The target was mobile mystery protein B from Hyphomicrobiales.

Target sequence: IGIDPVQIGVQLRGLMDDARYWADNNTYSAIEVAVRLHHKLVFIHPFPNGNGRHARIMADVVLEKIYGAEPIDWTSGSNLQKMSERRAAYIAALKAADNYDLEPMLAFVGPGVS

Starting minibinder: MSSKEEKRVVKYVKEMVKSFPNDPDASDDLFRIIATSKDPEKGLKLVKIAIKYIKKVVKNPEAVRFLITLLTIAKLFLEFIEDVIKKR

Co-folded model of the target and the binder:
């Protein structure tokens, strides 16, 4: 499942245009922009693997470079047991976001980073 | 002729190709160093260098496709960041 770089570029240009609009018009808070960007990058699924990792990096860069905000602590500094539970919560939040419900992802990132 | 940053990018491409497809962590390092560039213009130059190197040297077509995709994403993202910052 190798996706043509040209096709990935077209889809991502649309996302970047949306992100510009959000930033230019203060449509969403910094955290909400980061969460929306992260999810849409994962949803476009440009890679066979690693989409979440790259999307998390991009969200943190947006927070820092555009909003001057702290990066998200995606792991919450957990031990192995807490890491397993946190990974499950992250996957569930992504599934909810696939169905247009961002509240689980906002909750996932909020308590540990605000 | 290579700058220290160009040599680091080439090093990370080599490491990613050597570990491909068994260890995606190497691609994380390459993406992170480019995407977190302090100056988006510098990051964009590194993307151009990496793509040129990959097309010239990397033989595995699956690895080439993966790397070009990764770098295309990094390029579009850095252009977005630069565009927003310039308005400020």
């Amino acid at each position: 499942i190798g996706i043509d770089p040209v096709q990935i570029g077209v889809q991502l240009r649309g996302l970047m245009d949306d992100a510009r609009y959000w930033a230019d018009n203060n449509t969403y808070s910094a955290i909400e922009v980061a969460v929306r960007l992260h999810h849409k990058l994962v949803f476009i699924h440009p890679f066979p693997n690693g989409n979440g990792r790259h999307a998390r990096i991009m969200a943190d860069v947006v927070l820092e470079k555009i909003y001057g905000a702290e990066p998200i602590d995606w792991t919450s500094g957990s031990n192995l047991q807490k890491m397993s539970e946190r990974r499950a919560a992250y996957i569930a939040a992504l599934k909810a976001a696939d169905n247009y419900d961002l509240e689980p992802m906002l909750a996932f990132v909020g308590p540990g980073v605000s | 002729m290579s700058s220290k940053e160009e040599k680091r990018v080439v090093k990370y491409v080599k490491e990613m190709v050597k570990s491909f497809p068994n260890d995606p962590d190497a691609s994380d390092d390459l993406f992170r160093i480019i995407a977190t560039s302090k100056d988006p213009e510098k990051g964009l130059k590194l993307v151009k260098i990496a793509i040129k190197y990959i097309k010239k040297v990397v033989k595995n077509p699956e690895a080439v496709r993966f790397l070009i995709t990764l770098l295309t994403i990094a390029k579009l993202f850095l252009e977005f960041i630069e565009d927003v910052i310039k308005k400020r």

All structures and outcomes described here were predicted computationally, and none has been tested at the bench.

The first mutant was I81→V/K87→D, in binder helix 4, where I81 lay against target I66 and K87 formed a salt bridge with target D24. Predicted binding was reduced, so the starting design remained the incumbent. V81 still reached I66, but D87 had no stable partner. Swapping the salt bridge for a like charge was the likelier cause, though neither substitution was tested alone.

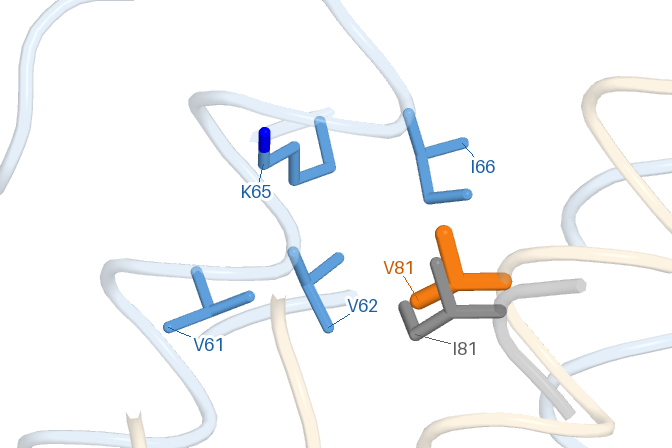
Binder I81→V near target V61, V62, K65 and I66, with the old side chain gray, the new one orange and target residues blue. Only one of the repeated predictions is pictured each time, with dashes for its possible hydrogen bonds; only those that persist from model to model count as bonds in the text.

F77→I/R88→V altered a binder ring resting on target M58, V61 and V62, and an arginine hydrogen-bonded to the backbone of target I66. The pair was predicted to be harmless but no help, and was not kept. I77 retained only M58 and V88 disengaged. New contacts elsewhere, including a hydrogen bond from binder S27 to target H54, may have compensated.

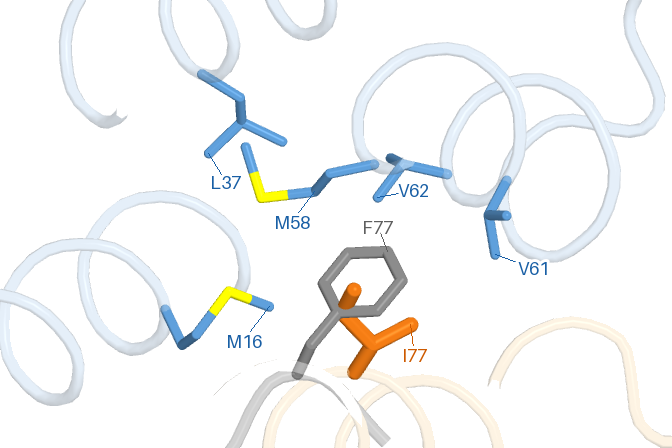
Binder F77→I with target M58, V61 and V62.

In F31→H/E79→S/I85→D, binder F31 in helix 2 had covered target H54, I57 and M58, while E79 and I85 only grazed target R20 and K65, respectively. Predicted binding was essentially unchanged, and the incumbent stayed. H31 gave up I57 but hydrogen-bonded to H54, plausibly an even trade.

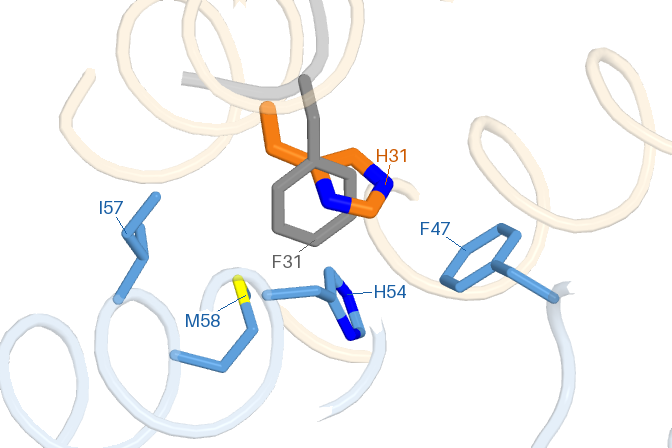
Binder F31→H with target F47, H54, I57 and M58.

P24→V/A35→L changed binder helix 2, where P24 brushed target R53 and A35 scarcely reached target I57 and V61. Predicted binding improved, and this mutant became the incumbent. L35 settled against V61, while V24 stayed peripheral, near target N49 and R53. Leucine probably filled space that alanine could not, although removing the proline may also have altered the helix favorably.

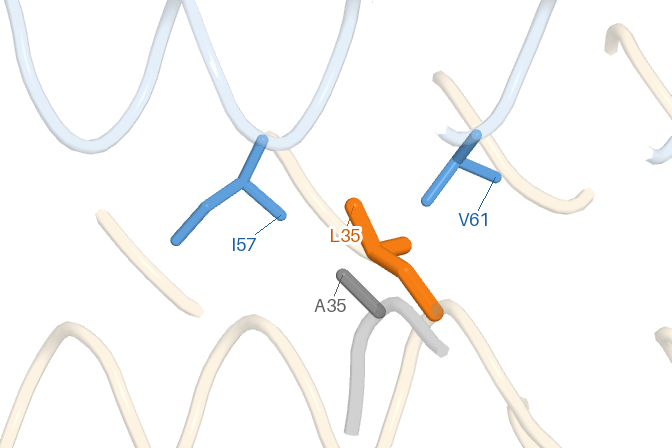
Binder A35→L with target I57 and V61.

Next came F31→L/T69→M. In the incumbent, F31 contacted target H54 and I57, and T69 met target F47. By the model this mutant was more likely to bind, and both substitutions were carried forward. L31 added target M58, and M69 extended to target I8 and P46. Methionine's long, flexible chain may suit that nonpolar patch better than threonine, but the credit could not be divided.

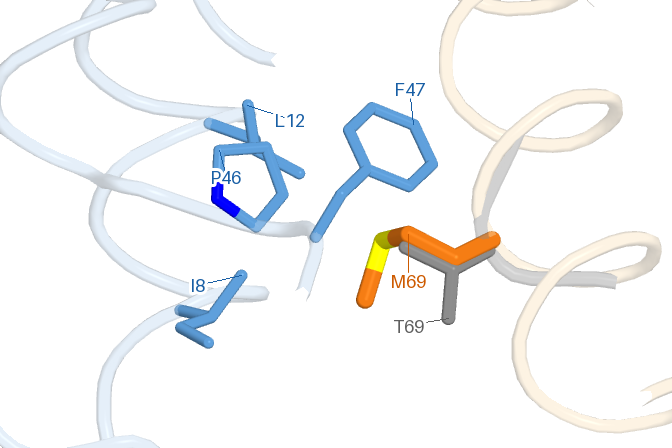
Binder T69→M with target I8, L12, P46 and F47.

I33→V/T72→L involved binder residues with no consistent contact with the target. It left predicted binding about where it was and was set aside. V33 remained out of contact and L72 only skimmed target R13, so the larger side chain presumably buried little extra surface.

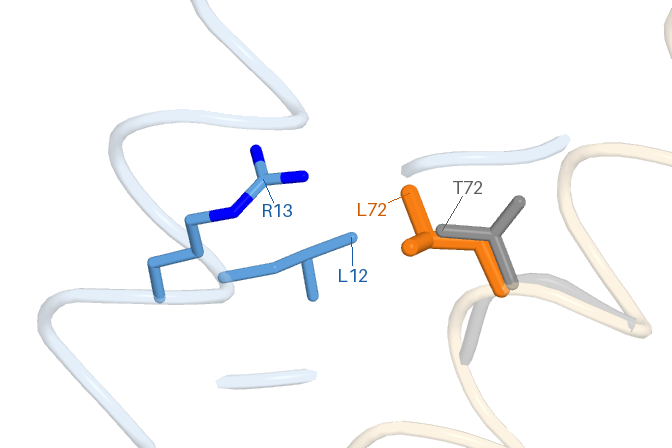
Binder T72→L with target L12 and R13.

D28→S/M69→I replaced a binder aspartate that formed a salt bridge with target R53, hydrogen-bonded to H54 and touched I57, along with the methionine over target I8, P46 and F47. The mutant was about as likely to bind, by the model, and the incumbent held. S28 merely rested against R53, and I69 lost I8. Binder V24 now met target G50 and R53, so either that compensated or the aspartate's polar bonds had been worth little.

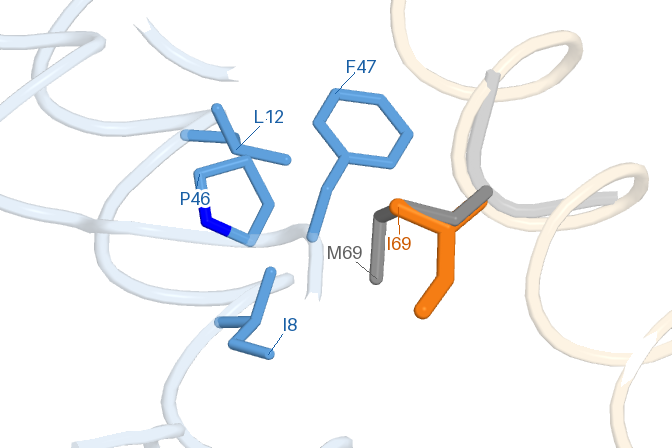
Binder M69→I with target I8, L12, P46 and F47.

L70→T/I73→Y lay in the middle of binder helix 4, with L70 against target F47 and H54, and I73 against target L12, P46, F47 and M58. The pair was predicted to be harmful and was dropped. Y73 additionally reached target L41 and H54, but T70 hardly met F47, and binder L31 lost M58. Lost hydrophobic cover at 70 or crowding by the tyrosine could have outweighed the added contacts.

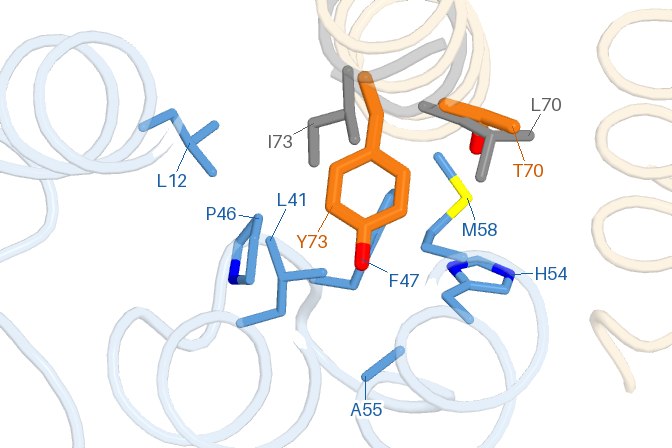
Binder L70→T/I73→Y with target L12, L41, P46, F47, H54 and M58.

D28→I/K38→A/F77→E followed. Binder D28 still bonded to target R53 and H54, K38 had no regular partner, and F77 sat among target M16, L37, L41, M58 and V62. Predicted binding was improved, and all three substitutions entered the incumbent. I28 lay against target G50 and R53, and A38 just reached target K65. E77 kept M16 and M58 and hydrogen-bonded to H54, which had lost its bonds to binder S27 and D28. A glutamate is usually costly in such greasy surroundings, but the histidine may have satisfied its carboxylate. The gain could equally have come from the other substitutions.

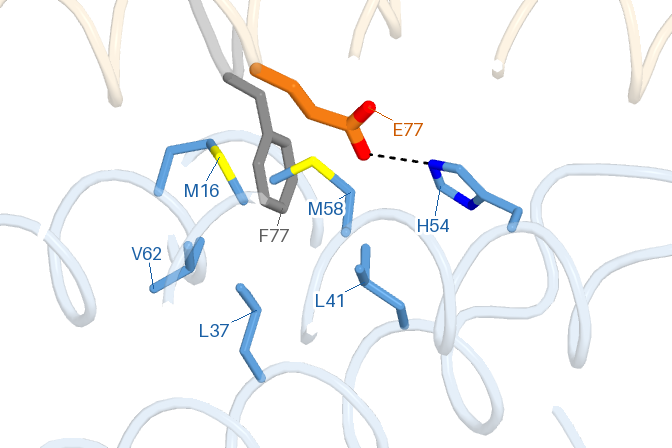
Binder F77→E with target M16, L37, L41, H54, M58 and V62.

Before R65→A/F66→R/I85→L, binder R65 had no settled contact, F66 lay over target F47 and P48, and I85 leaned on target K65. The set was predicted to be neutral and was not adopted. R66 only grazed P48, and L85 lightly touched target K65 and I66. Fresh contacts from binder I28 to target H54 and from binder I81 to target I66 perhaps offset the missing ring.

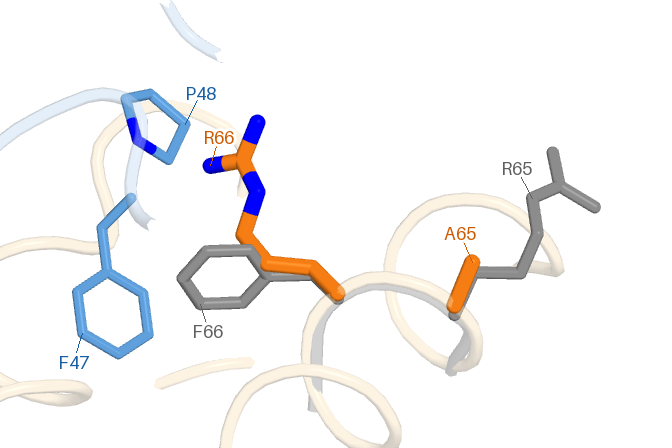
Binder R65→A/F66→R with target F47 and P48.

D25→I/L35→K/F80→H spanned both of the binder's contact helices. D25 had formed a salt bridge with target R53, L35 covered target I57 and M58, and F80 nestled among target M16, A19, R20, M58, V62 and I66. Predicted binding was greatly reduced, and the mutant was discarded. The model could not place it reliably, leaving no new contacts to interpret. Putting polar groups on hydrophobic patches while removing a salt bridge was a plausible cause.

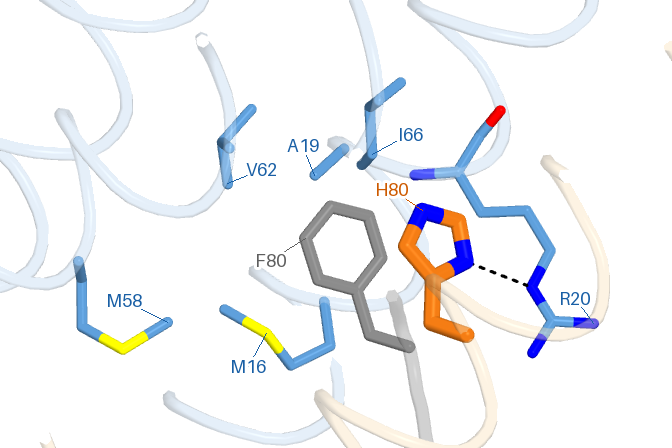
Binder F80→H with target M16, A19, R20, M58, V62 and I66.

S37→D/R88→K changed binder loop residues. S37 made a backbone hydrogen bond to target K65, while R88 bonded to the backbone of target A23 and touched I66. By the model the mutant was less likely to bind, so the incumbent stood. K88 found the backbone of I66, but D37 let go of K65, and binder L35 lost target I57 and M58. Binder I28 also left target G50, suggesting that helix 2 had loosened.

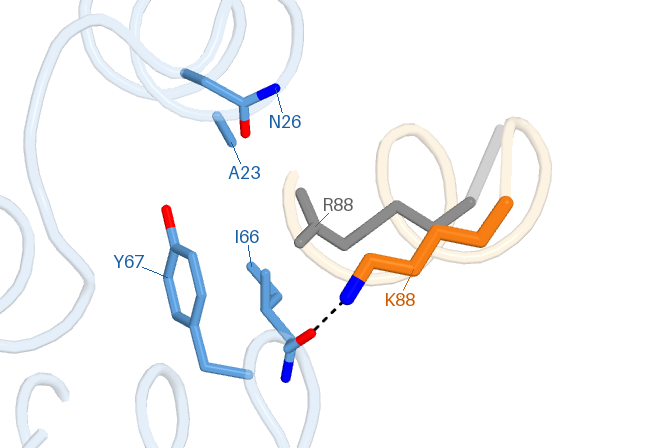
Binder R88→K with target A23, N26, I66 and Y67.

In D25→Y/I81→K/I85→M, the binder aspartate had paired with target R53, and both isoleucines had rested on target K65. This combination was predicted to be very harmful and was not retained. No dependable binding geometry emerged. The salt bridge was necessarily lost, and K81 might have repelled K65, but their shares of the damage were unknown.

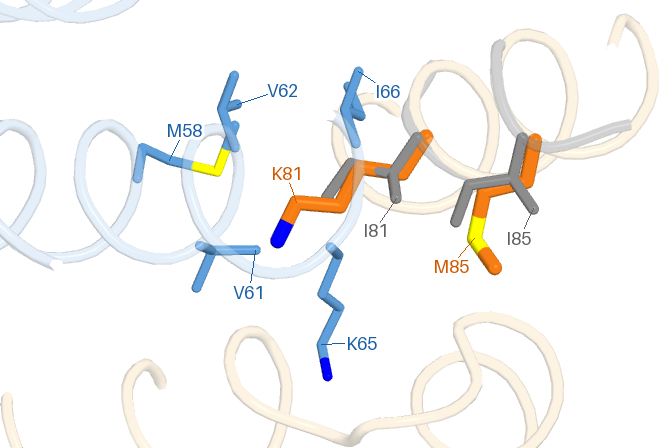
Binder I81→K/I85→M, laid onto the incumbent's pose, with target M58, V61, V62, K65 and I66.

L35→Y/L76→F/I81→A replaced binder L35 on target I57 and M58, L76 on target L12, R13 and M16, and I81 on target K65. Predicted binding fell sharply, and the incumbent was kept. Again the model found no trustworthy arrangement. The rings may have been too bulky for sites that fitted leucine, and alanine may have removed useful packing.

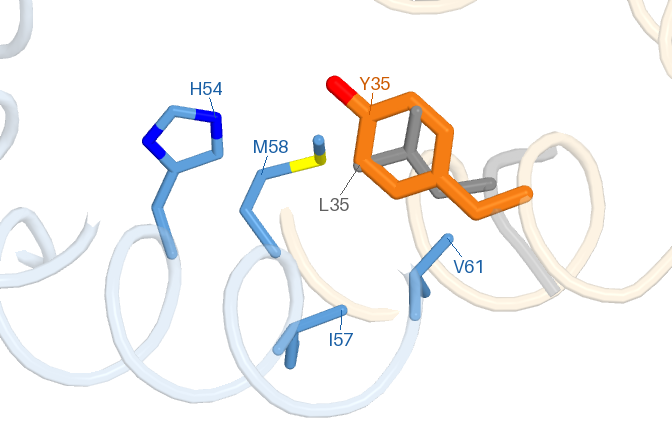
Binder L35→Y with target H54, I57, M58 and V61.

S37→A/L70→M revisited the binder serine bonded to target K65 and the leucine beside target F47. Predicted binding was effectively unchanged, and neither was carried forward. A37 preserved the backbone bond, which needs no hydroxyl, and M70 still covered F47, so both appeared to be like-for-like replacements.

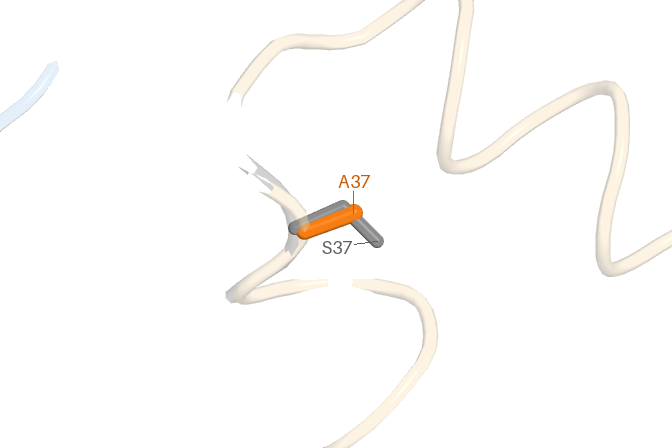
Binder S37→A, with no target residue near enough to draw.

I54→V/K55→A fell in binder helix 3, where neither residue engaged the target. The pair was predicted to be harmless, without displacing the incumbent. The new side chains also stayed clear of the interface, which probably explained the lack of effect.

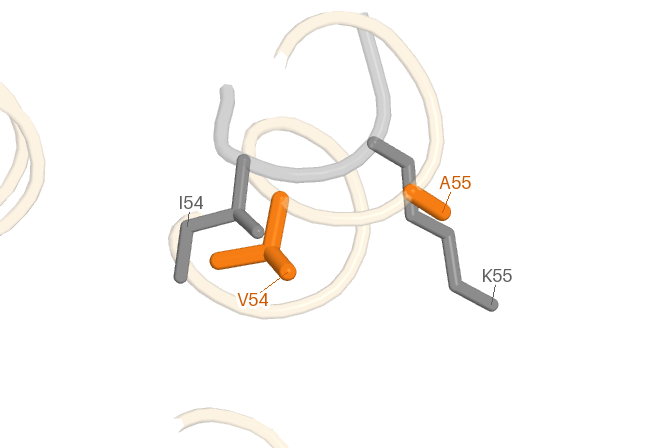
Binder I54→V/K55→A, with no target residue close enough to show.

The best design overall was the starting binder with P24→V/D28→I/F31→L/A35→L/K38→A/T69→M/F77→E. Its predicted binding was greatly improved over the start, and its interface was modelled with confidence.

Final sequence: MSSKEEKRVVKYVKEMVKSFPNDVDASIDLLRIILTSADPEKGLKLVKIAIKYIKKVVKNPEAVRFLIMLLTIAKLELEFIEDVIKKR

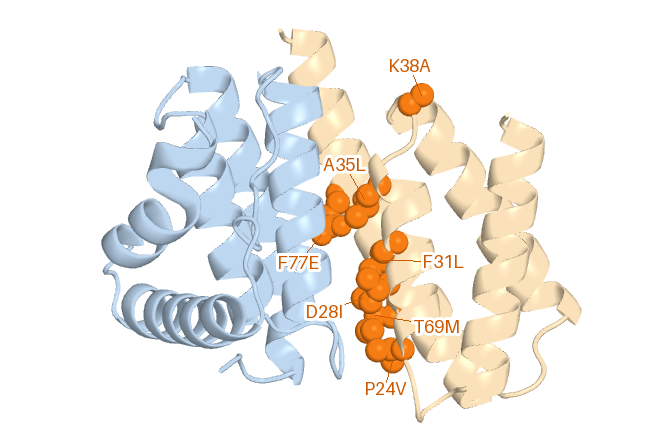
The final complex, with the target pale blue, the binder pale orange and side chains that differ from the start as orange spheres.

Against this target, the predictions favored a largely hydrophobic face built from binder helices 2 and 4. On helix 2, that meant aliphatic side chains: I28 against target G50 and R53, L31 against target F47 and H54, and L35 against target I57 and M58. On helix 4, M69, L70 and I73 gathered around target F47, L76 lay over target L12 and M16, and the F80 ring sat between target M16, V62 and I66, with nonpolar I81, V84 and I85 beyond it. Polar residues fitted where they had partners: binder E77 with target H54, binder D25, D83 and K87 with target R53, R20 and D24, respectively, and the binder backbone at 37 with target K65.

The model tolerated isoleucine at binder position 69, methionine at 70, arginine at 66 and alanine at 37. It disfavored mutants with lysine or tyrosine at 35, aromatics at 73 or 76, threonine at 70, histidine at 80, aspartate at 37 or 87, a smaller or charged residue at 81, or loss of D25. Each came alongside other substitutions, so these were warnings about combinations. Overall, the predictions favored snug nonpolar packing, a hydrogen-bond partner for target H54, and intact salt bridges at the rim.